# Fitting helices to the strands of a YggU-like protein

The site on this YggU-like protein from Pleosporineae posed a problem of mixed chemistry. Its strands presented aromatic and branched hydrocarbon side chains, while the neighboring loops carried charges. A binder had to cover the oily surface and also accommodate polar groups that are costly to strip of water.

The target sequence, possibly one domain of the protein: MSTPAIRFVAARGPKGQTLATIQLLCHVKPGVSANREGIGSVSDELIQVCVAAQAREGEANKAVREVIADALKVPKSDVDIAKGMKSREKAVAVNLTNTIGTPEEEVE

The starting design, a 93-residue minibinder: SEKKSFLRIMRGLVKELKFEEFRKFLEKLLDMFENSSDEELEEVLREVKRRAKSEEYKRIVREAKDPIEIGQFQQLIFILLAFIEFMIRKRKQ

This is the structural model for those sequences.
Amino acid sequence: MSTPAIRFVAARGPKGQTLATIQLLCHVKPGVSANREGIGSVSDELIQVCVAAQAREGEANKAVREVIADALKVPKSDVDIAKGMKSREKAVAVNLTNTIGTPEEEVE
Amino acid sequence: SEKKSFLRIMRGLVKELKFEEFRKFLEKLLDMFENSSDEELEEVLREVKRRAKSEEYKRIVREAKDPIEIGQFQQLIFILLAFIEFMIRKRKQ
């Protein structure tokens, strides 16, 4: 059975409580030009994330968190690499519990 | 297509919600998005935002009993908004 690219997962809150969290299954494409950073594609099982950073684990992980946080309009602190810290295939956990009420997005 | 893949993922997540009013609300949003053309994406984005502030939305959240499902419901709305914005930006590239 294939795991979908987006799924609900359980996470711990600051007081040890279980919180609803979204997990994104990402494949990282490193070394793109800066103007090509972002979500590259979405499929049933995978989200391609393009980053300018090289494949070094710390640089790529920071860049992936930034791309996802920007795309979802959440603070970077709400985005964690849950699996695949040393891999191009990463499970990225996003905690949206800090958002209160109706989603709001500004159009530029 | 990315749109069809995204919709399959989202409809699967909606089916995991036990509260019928959450499922009904989300399915209406997904149907509206599925039936839209690329030229209508900005209008769809505005309409999803409007419905996520509506009295129907507020009532459904007040009636819900499971805080985890409330969070999941809101998360799916956020993800839908983000994907519509992704499609708008990709169309402009």

Every structure and binding outcome described here was computed, and nothing was measured.

The binder met the target with helices 1 and 5. Helix 1 reached the target's strand residues I6, R7 and F8 and its loop residue D44. Helix 5 also touched I6 and F8, along with A20, I22, I39, V42 and K73, among others. Each variant made one edit to the current lead, initially the starting design, and was compared with it. Edits always refer to the binder.

## Helix 3 and the target's C-terminal stretch

Carrying K53Y, the binder was predicted to hold the target more weakly than the current lead did. Its K53 had no stable partner, whereas the tyrosine lay against the target's P103 and E104. Meanwhile the binder's E16 lost contact with the target's F8, so the new peripheral packing may have come at a cost elsewhere.

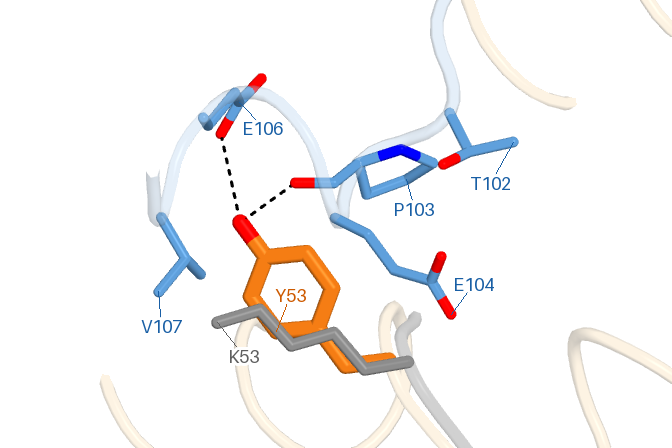
K53Y near the target's P103 and E104, with the old side chain in gray, the new one in orange and target residues in blue. Only one of the repeated predictions is pictured each time, with dashes for its possible hydrogen bonds; only those that persist from model to model count as bonds in the text.

K53L brought no appreciable change in predicted binding. The leucine only grazed the target's T102 and E104, probably burying too little surface to matter. The binder kept K53.

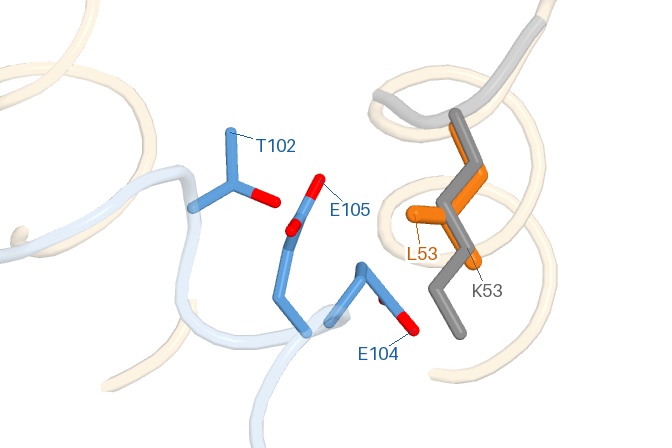
K53L with the target's T102, E104 and E105.

## Along helix 5

With Q72L, the modelled interface was likely worse than the current lead's. The binder's glutamine had rested on the target's F8, and leucine kept that contact while adding A20 and L96. Extra hydrophobic packing would ordinarily seem helpful, so the contacts did not explain the decline.

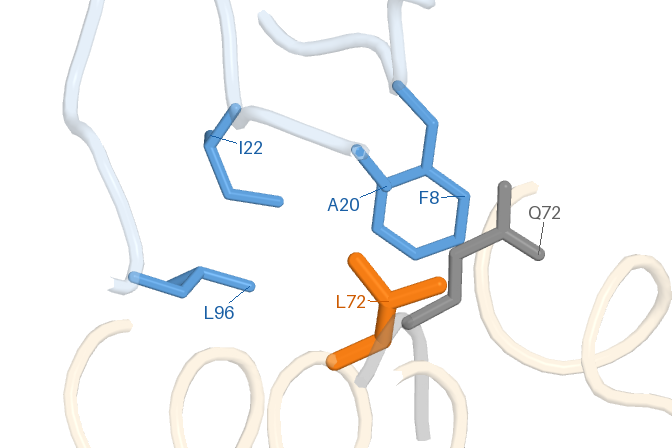
Q72L among the target's F8, A20, I22 and L96.

I'd call E85Q neutral for predicted binding. The binder's E85 had formed a salt bridge with the target's K73, while the uncharged glutamine merely brushed the target's V107. The ion pair apparently contributed little, as is common when water competes for both charges. The lead retained E85.

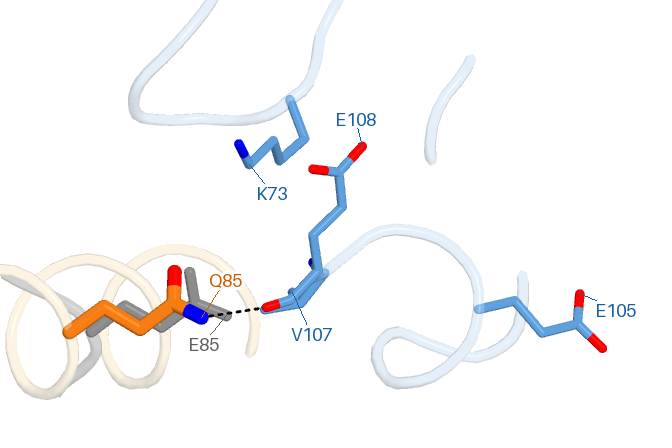
E85Q with the target's K73 and V107.

Carrying F86H, the binder formed an interaction predicted to be stronger than the current lead's. Both rings packed against the target's strand residue I39, and the binder's E2 gained side-chain packing with the target's V42. A smaller, more polar ring may have suited this spot or let helix 1 settle closer, although the contacts did not establish why. This variant became the current lead, and F86H was carried forward.

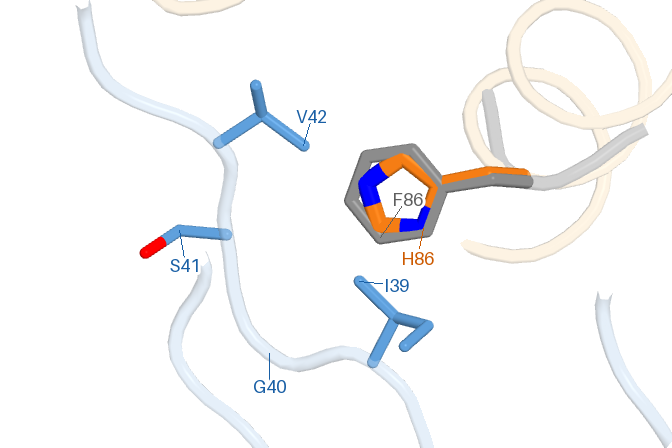
F86H beside the target's I39, G40, S41 and V42.

P67L gave a far worse binder in the prediction. Neither proline nor leucine made a lasting contact with the target, yet the binder's I68 came off the target's T18, and its I79 came off the target's I22. Proline restricts the backbone and often suits the first turn of a helix, so it may have helped to position helix 5.

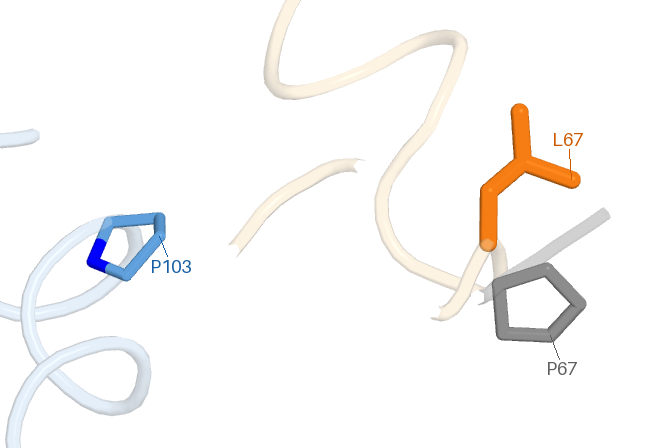
P67L with the target's P103.

## Helix 1 and its adjoining loop

For L17E, the computed interface was likely poorer than the current lead's. In this binder loop, leucine and glutamate alike only skimmed the target's F8. The contacts offered no clear cause, though a charge may have been unwelcome so near the aromatic ring.

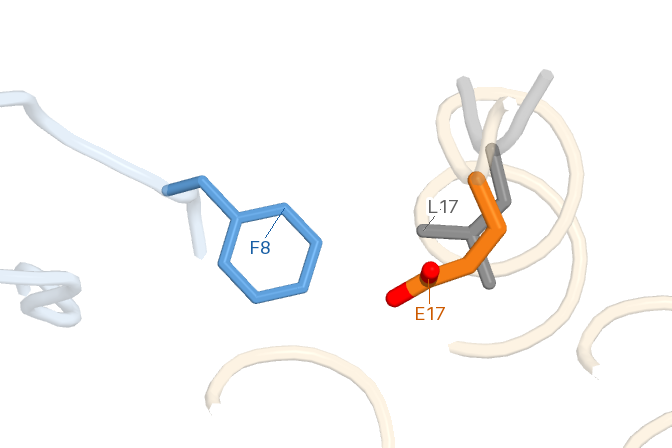
L17E near the target's F8.

I'd count L13A a heavy loss for predicted binding. The binder's L13 had spanned the target's I6, R7 and F8, but alanine reached only F8, and the binder shifted. Its I9, I68 and Q72 lost packing on the target's I6, T18 and F8, respectively. New contacts, including a hydrogen bond from the binder's Q75 to the backbone of the target's T21, did not compensate. Leucine's bulk seemed to seat the helix on the strand.

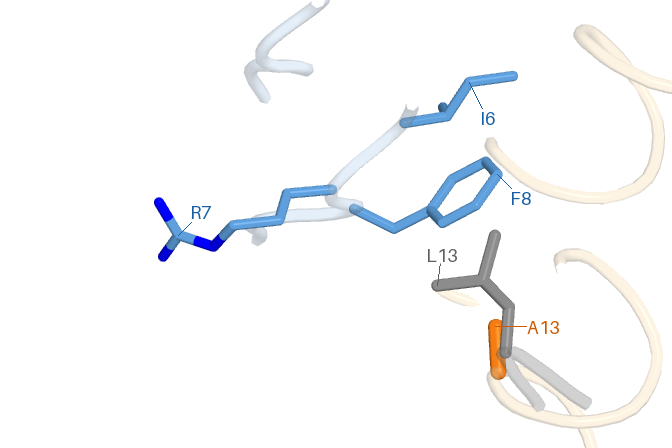
L13A against the target's I6, R7 and F8.

Carrying L13E, the binder was expected to bind far more weakly than the current lead. Leucine's packing gave way to a complex that could not be modelled reliably. The target's R7 might have looked like a partner for glutamate, but its neighbors I6 and F8 probably made this a costly place to bury a charge.

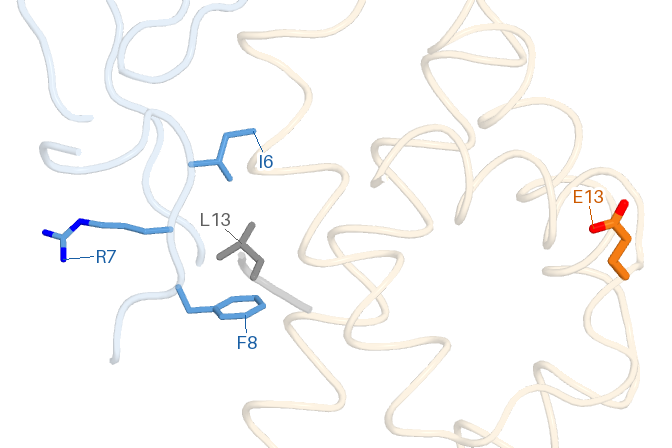
L13E laid onto the earlier design's pose, with the target's I6, R7 and F8.

S5F made a much worse binder by prediction. The binder's S5 had nestled against the target's loop residues S43 and D44 and hydrogen-bonded to D44. With phenylalanine, no dependable binding arrangement emerged. The ring lacked the hydroxyl and was probably too large for the space.

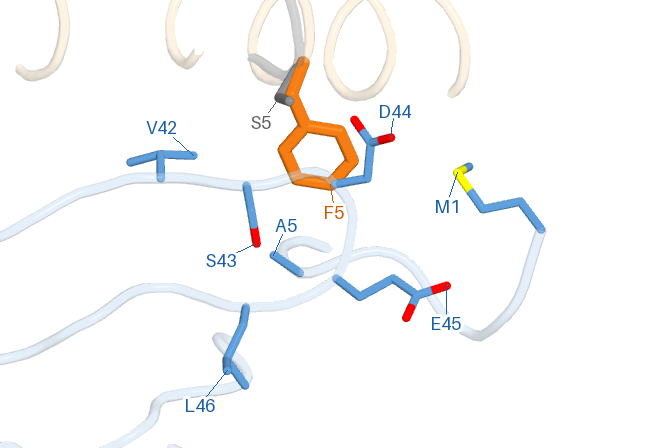
S5F laid onto the earlier design's pose, near the target's V42, S43 and D44.

With L13D, the predicted interface was likely far worse than the current lead's, and the binder's placement was uncertain. Aspartate put a charge on a short side chain where leucine had covered the target's I6, R7 and F8. Together with alanine and glutamate, it suggested that this position needed both bulk and nonpolar character.

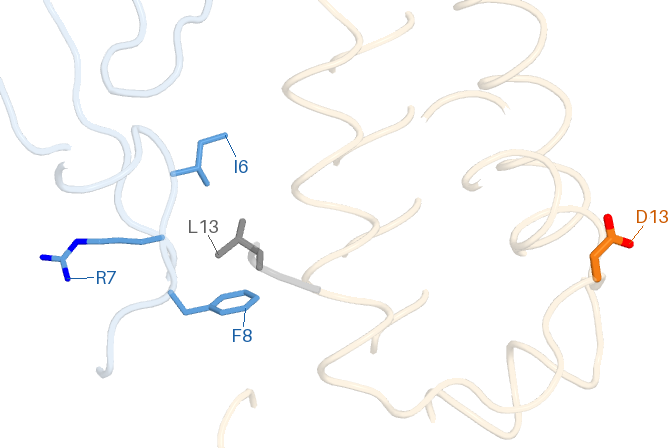
L13D laid onto the earlier design's pose, with the target's I6, R7 and F8.

I'd judge S5T a large setback for predicted binding. Threonine retained a hydroxyl that could in principle bond to the target's D44 as serine had, yet the model found no convincing way to dock it. Its branching methyl group may have crowded the loop or strained the binder's helix. A tight size limit would account for both this result and S5F.

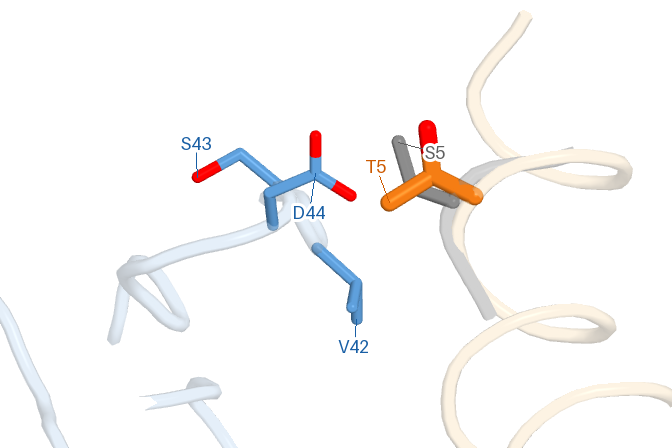
S5T beside the target's V42, S43 and D44.

## Helix 5 and the body of the binder

Carrying L76Y, the binder made a far weaker modelled interaction than the current lead. Its L76 had packed on the target's F8, whereas tyrosine made only glancing contact with F8 and I22. The binder's L13 also lost its hold on the target's I6, R7 and F8. The larger ring plausibly wedged helix 1 away from the strand.

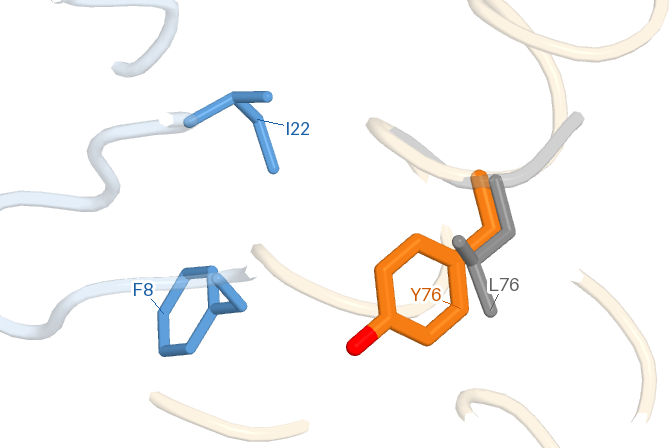
L76Y with the target's F8 and I22.

Q72D produced a far worse predicted binder. Glutamine had lain against the target's F8, but with aspartate no trustworthy complex was obtained. A short, charged side chain was probably a poor neighbor for that ring. Since leucine had also fared worse here, glutamine's combination of reach and uncharged polarity may have mattered.

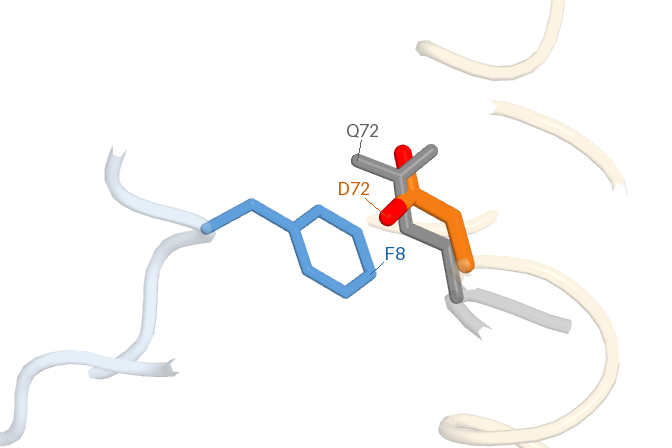
Q72D next to the target's F8.

For G71M, the computed interface was likely better than the current lead's. Glycine had made no persistent contact, while methionine packed onto the target's strand residue L19. The binder's Q72 gained the target's A20, although its I68 left the target's T18. The flexible, nonpolar side chain probably covered unused hydrophobic surface, and replacing glycine may also have steadied the helix. This variant became the current lead, carrying both G71M and F86H.

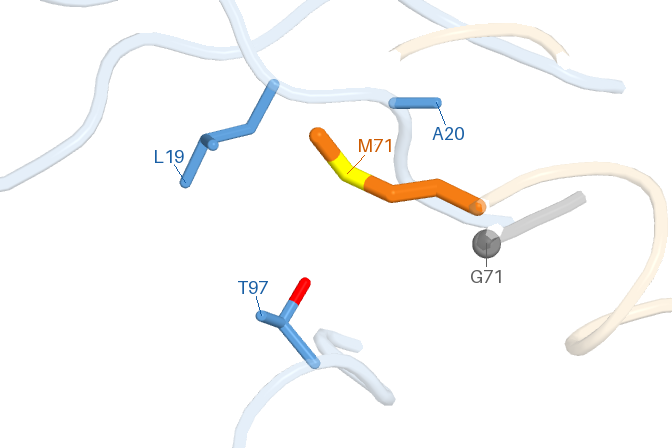
G71M with the target's L19, A20 and T97.

I'd rate F78K about even for predicted binding. In the current lead, the binder's F78 lay against the target's L72, V74, L96 and T99. Lysine instead packed on the target's P103 and formed a salt bridge with its E106. The binder moved, its M71 trading the target's L19 for L96 and I100, and other contacts came and went. The gains and losses apparently balanced, and the lead kept F78.

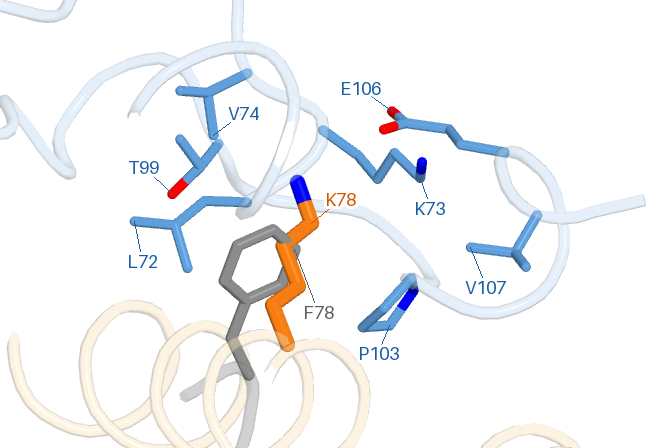
F78K with the target's L72, V74, T99, P103 and E106.

Carrying I79Q, the binder was predicted to bind much more weakly than the current lead. Its isoleucine had packed on the target's I6 and I22, but glutamine scarcely reached those residues or the target's L72. The binder shifted, and its M71, Q72 and Q74 lost the target's L19, A20 and I100, respectively. An amide was probably ill suited to lying between two hydrocarbon side chains.

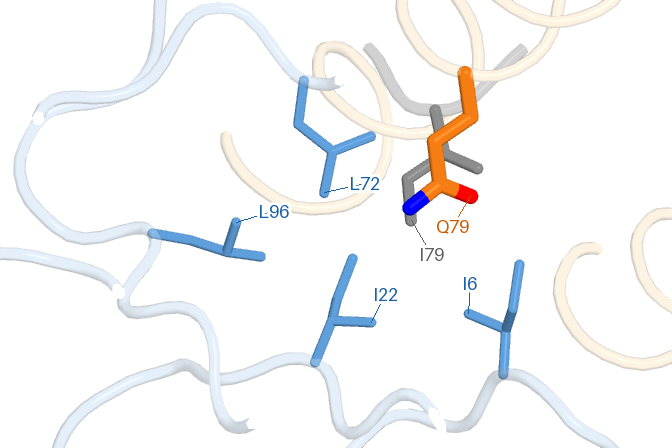
I79Q among the target's I6, I22, L72 and L96.

M32L left predicted binding essentially unchanged. Neither residue at this position in the binder's helix 2 made sustained contact with the target, consistent with a conservative swap away from the interface. The edit was not retained.

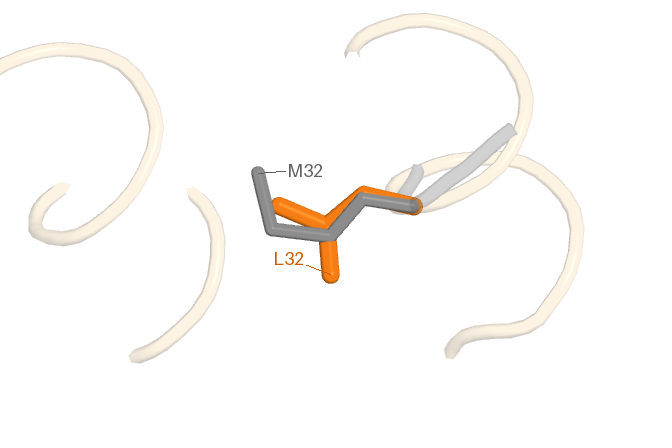
M32L, with no target residue close enough to be drawn.

## What this target wants from a binder

The best design combined F86H and G71M. Its interface was modelled with confidence, and it was predicted to bind far better than the starting design.

Its sequence: SEKKSFLRIMRGLVKELKFEEFRKFLEKLLDMFENSSDEELEEVLREVKRRAKSEEYKRIVREAKDPIEIMQFQQLIFILLAFIEHMIRKRKQ

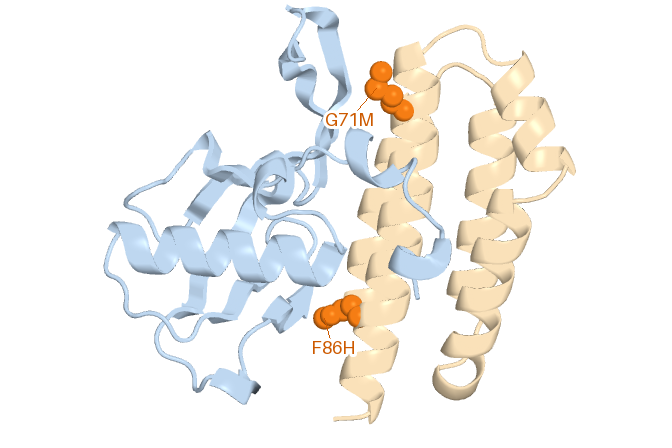
The whole final complex, with the target in pale blue, the binder in pale orange and the side chains that differ from the start as orange spheres.

The predictions favored closely fitted aliphatic side chains over the target's I6, F8 and I22, supplied by the binder's L13, L76 and I79. Shrinking or charging position 13, enlarging position 76 to tyrosine and putting an amide at position 79 all carried large predicted costs. At the target's S43–D44 loop, they favored the binder's small, hydrogen-bonding S5, with even threonine poorly tolerated.

Around that core, the predictions favored methionine at binder position 71 to cover the target's L19, histidine over phenylalanine at position 86 beside the target's I39, and glutamine at position 72 against the target's F8. They also favored keeping the binder's P67 and L17, despite little or no direct contact, and avoiding acidic residues next to the target's F8.

Salt bridges at the edge seemed to matter less, since losing one at binder position 85 and gaining one in place of aromatic packing at position 78 each made little difference. Extra contacts, as with K53Y and Q72L, were no guarantee either. The predictions favored side chains that added fit while leaving both helices seated on the target's strands.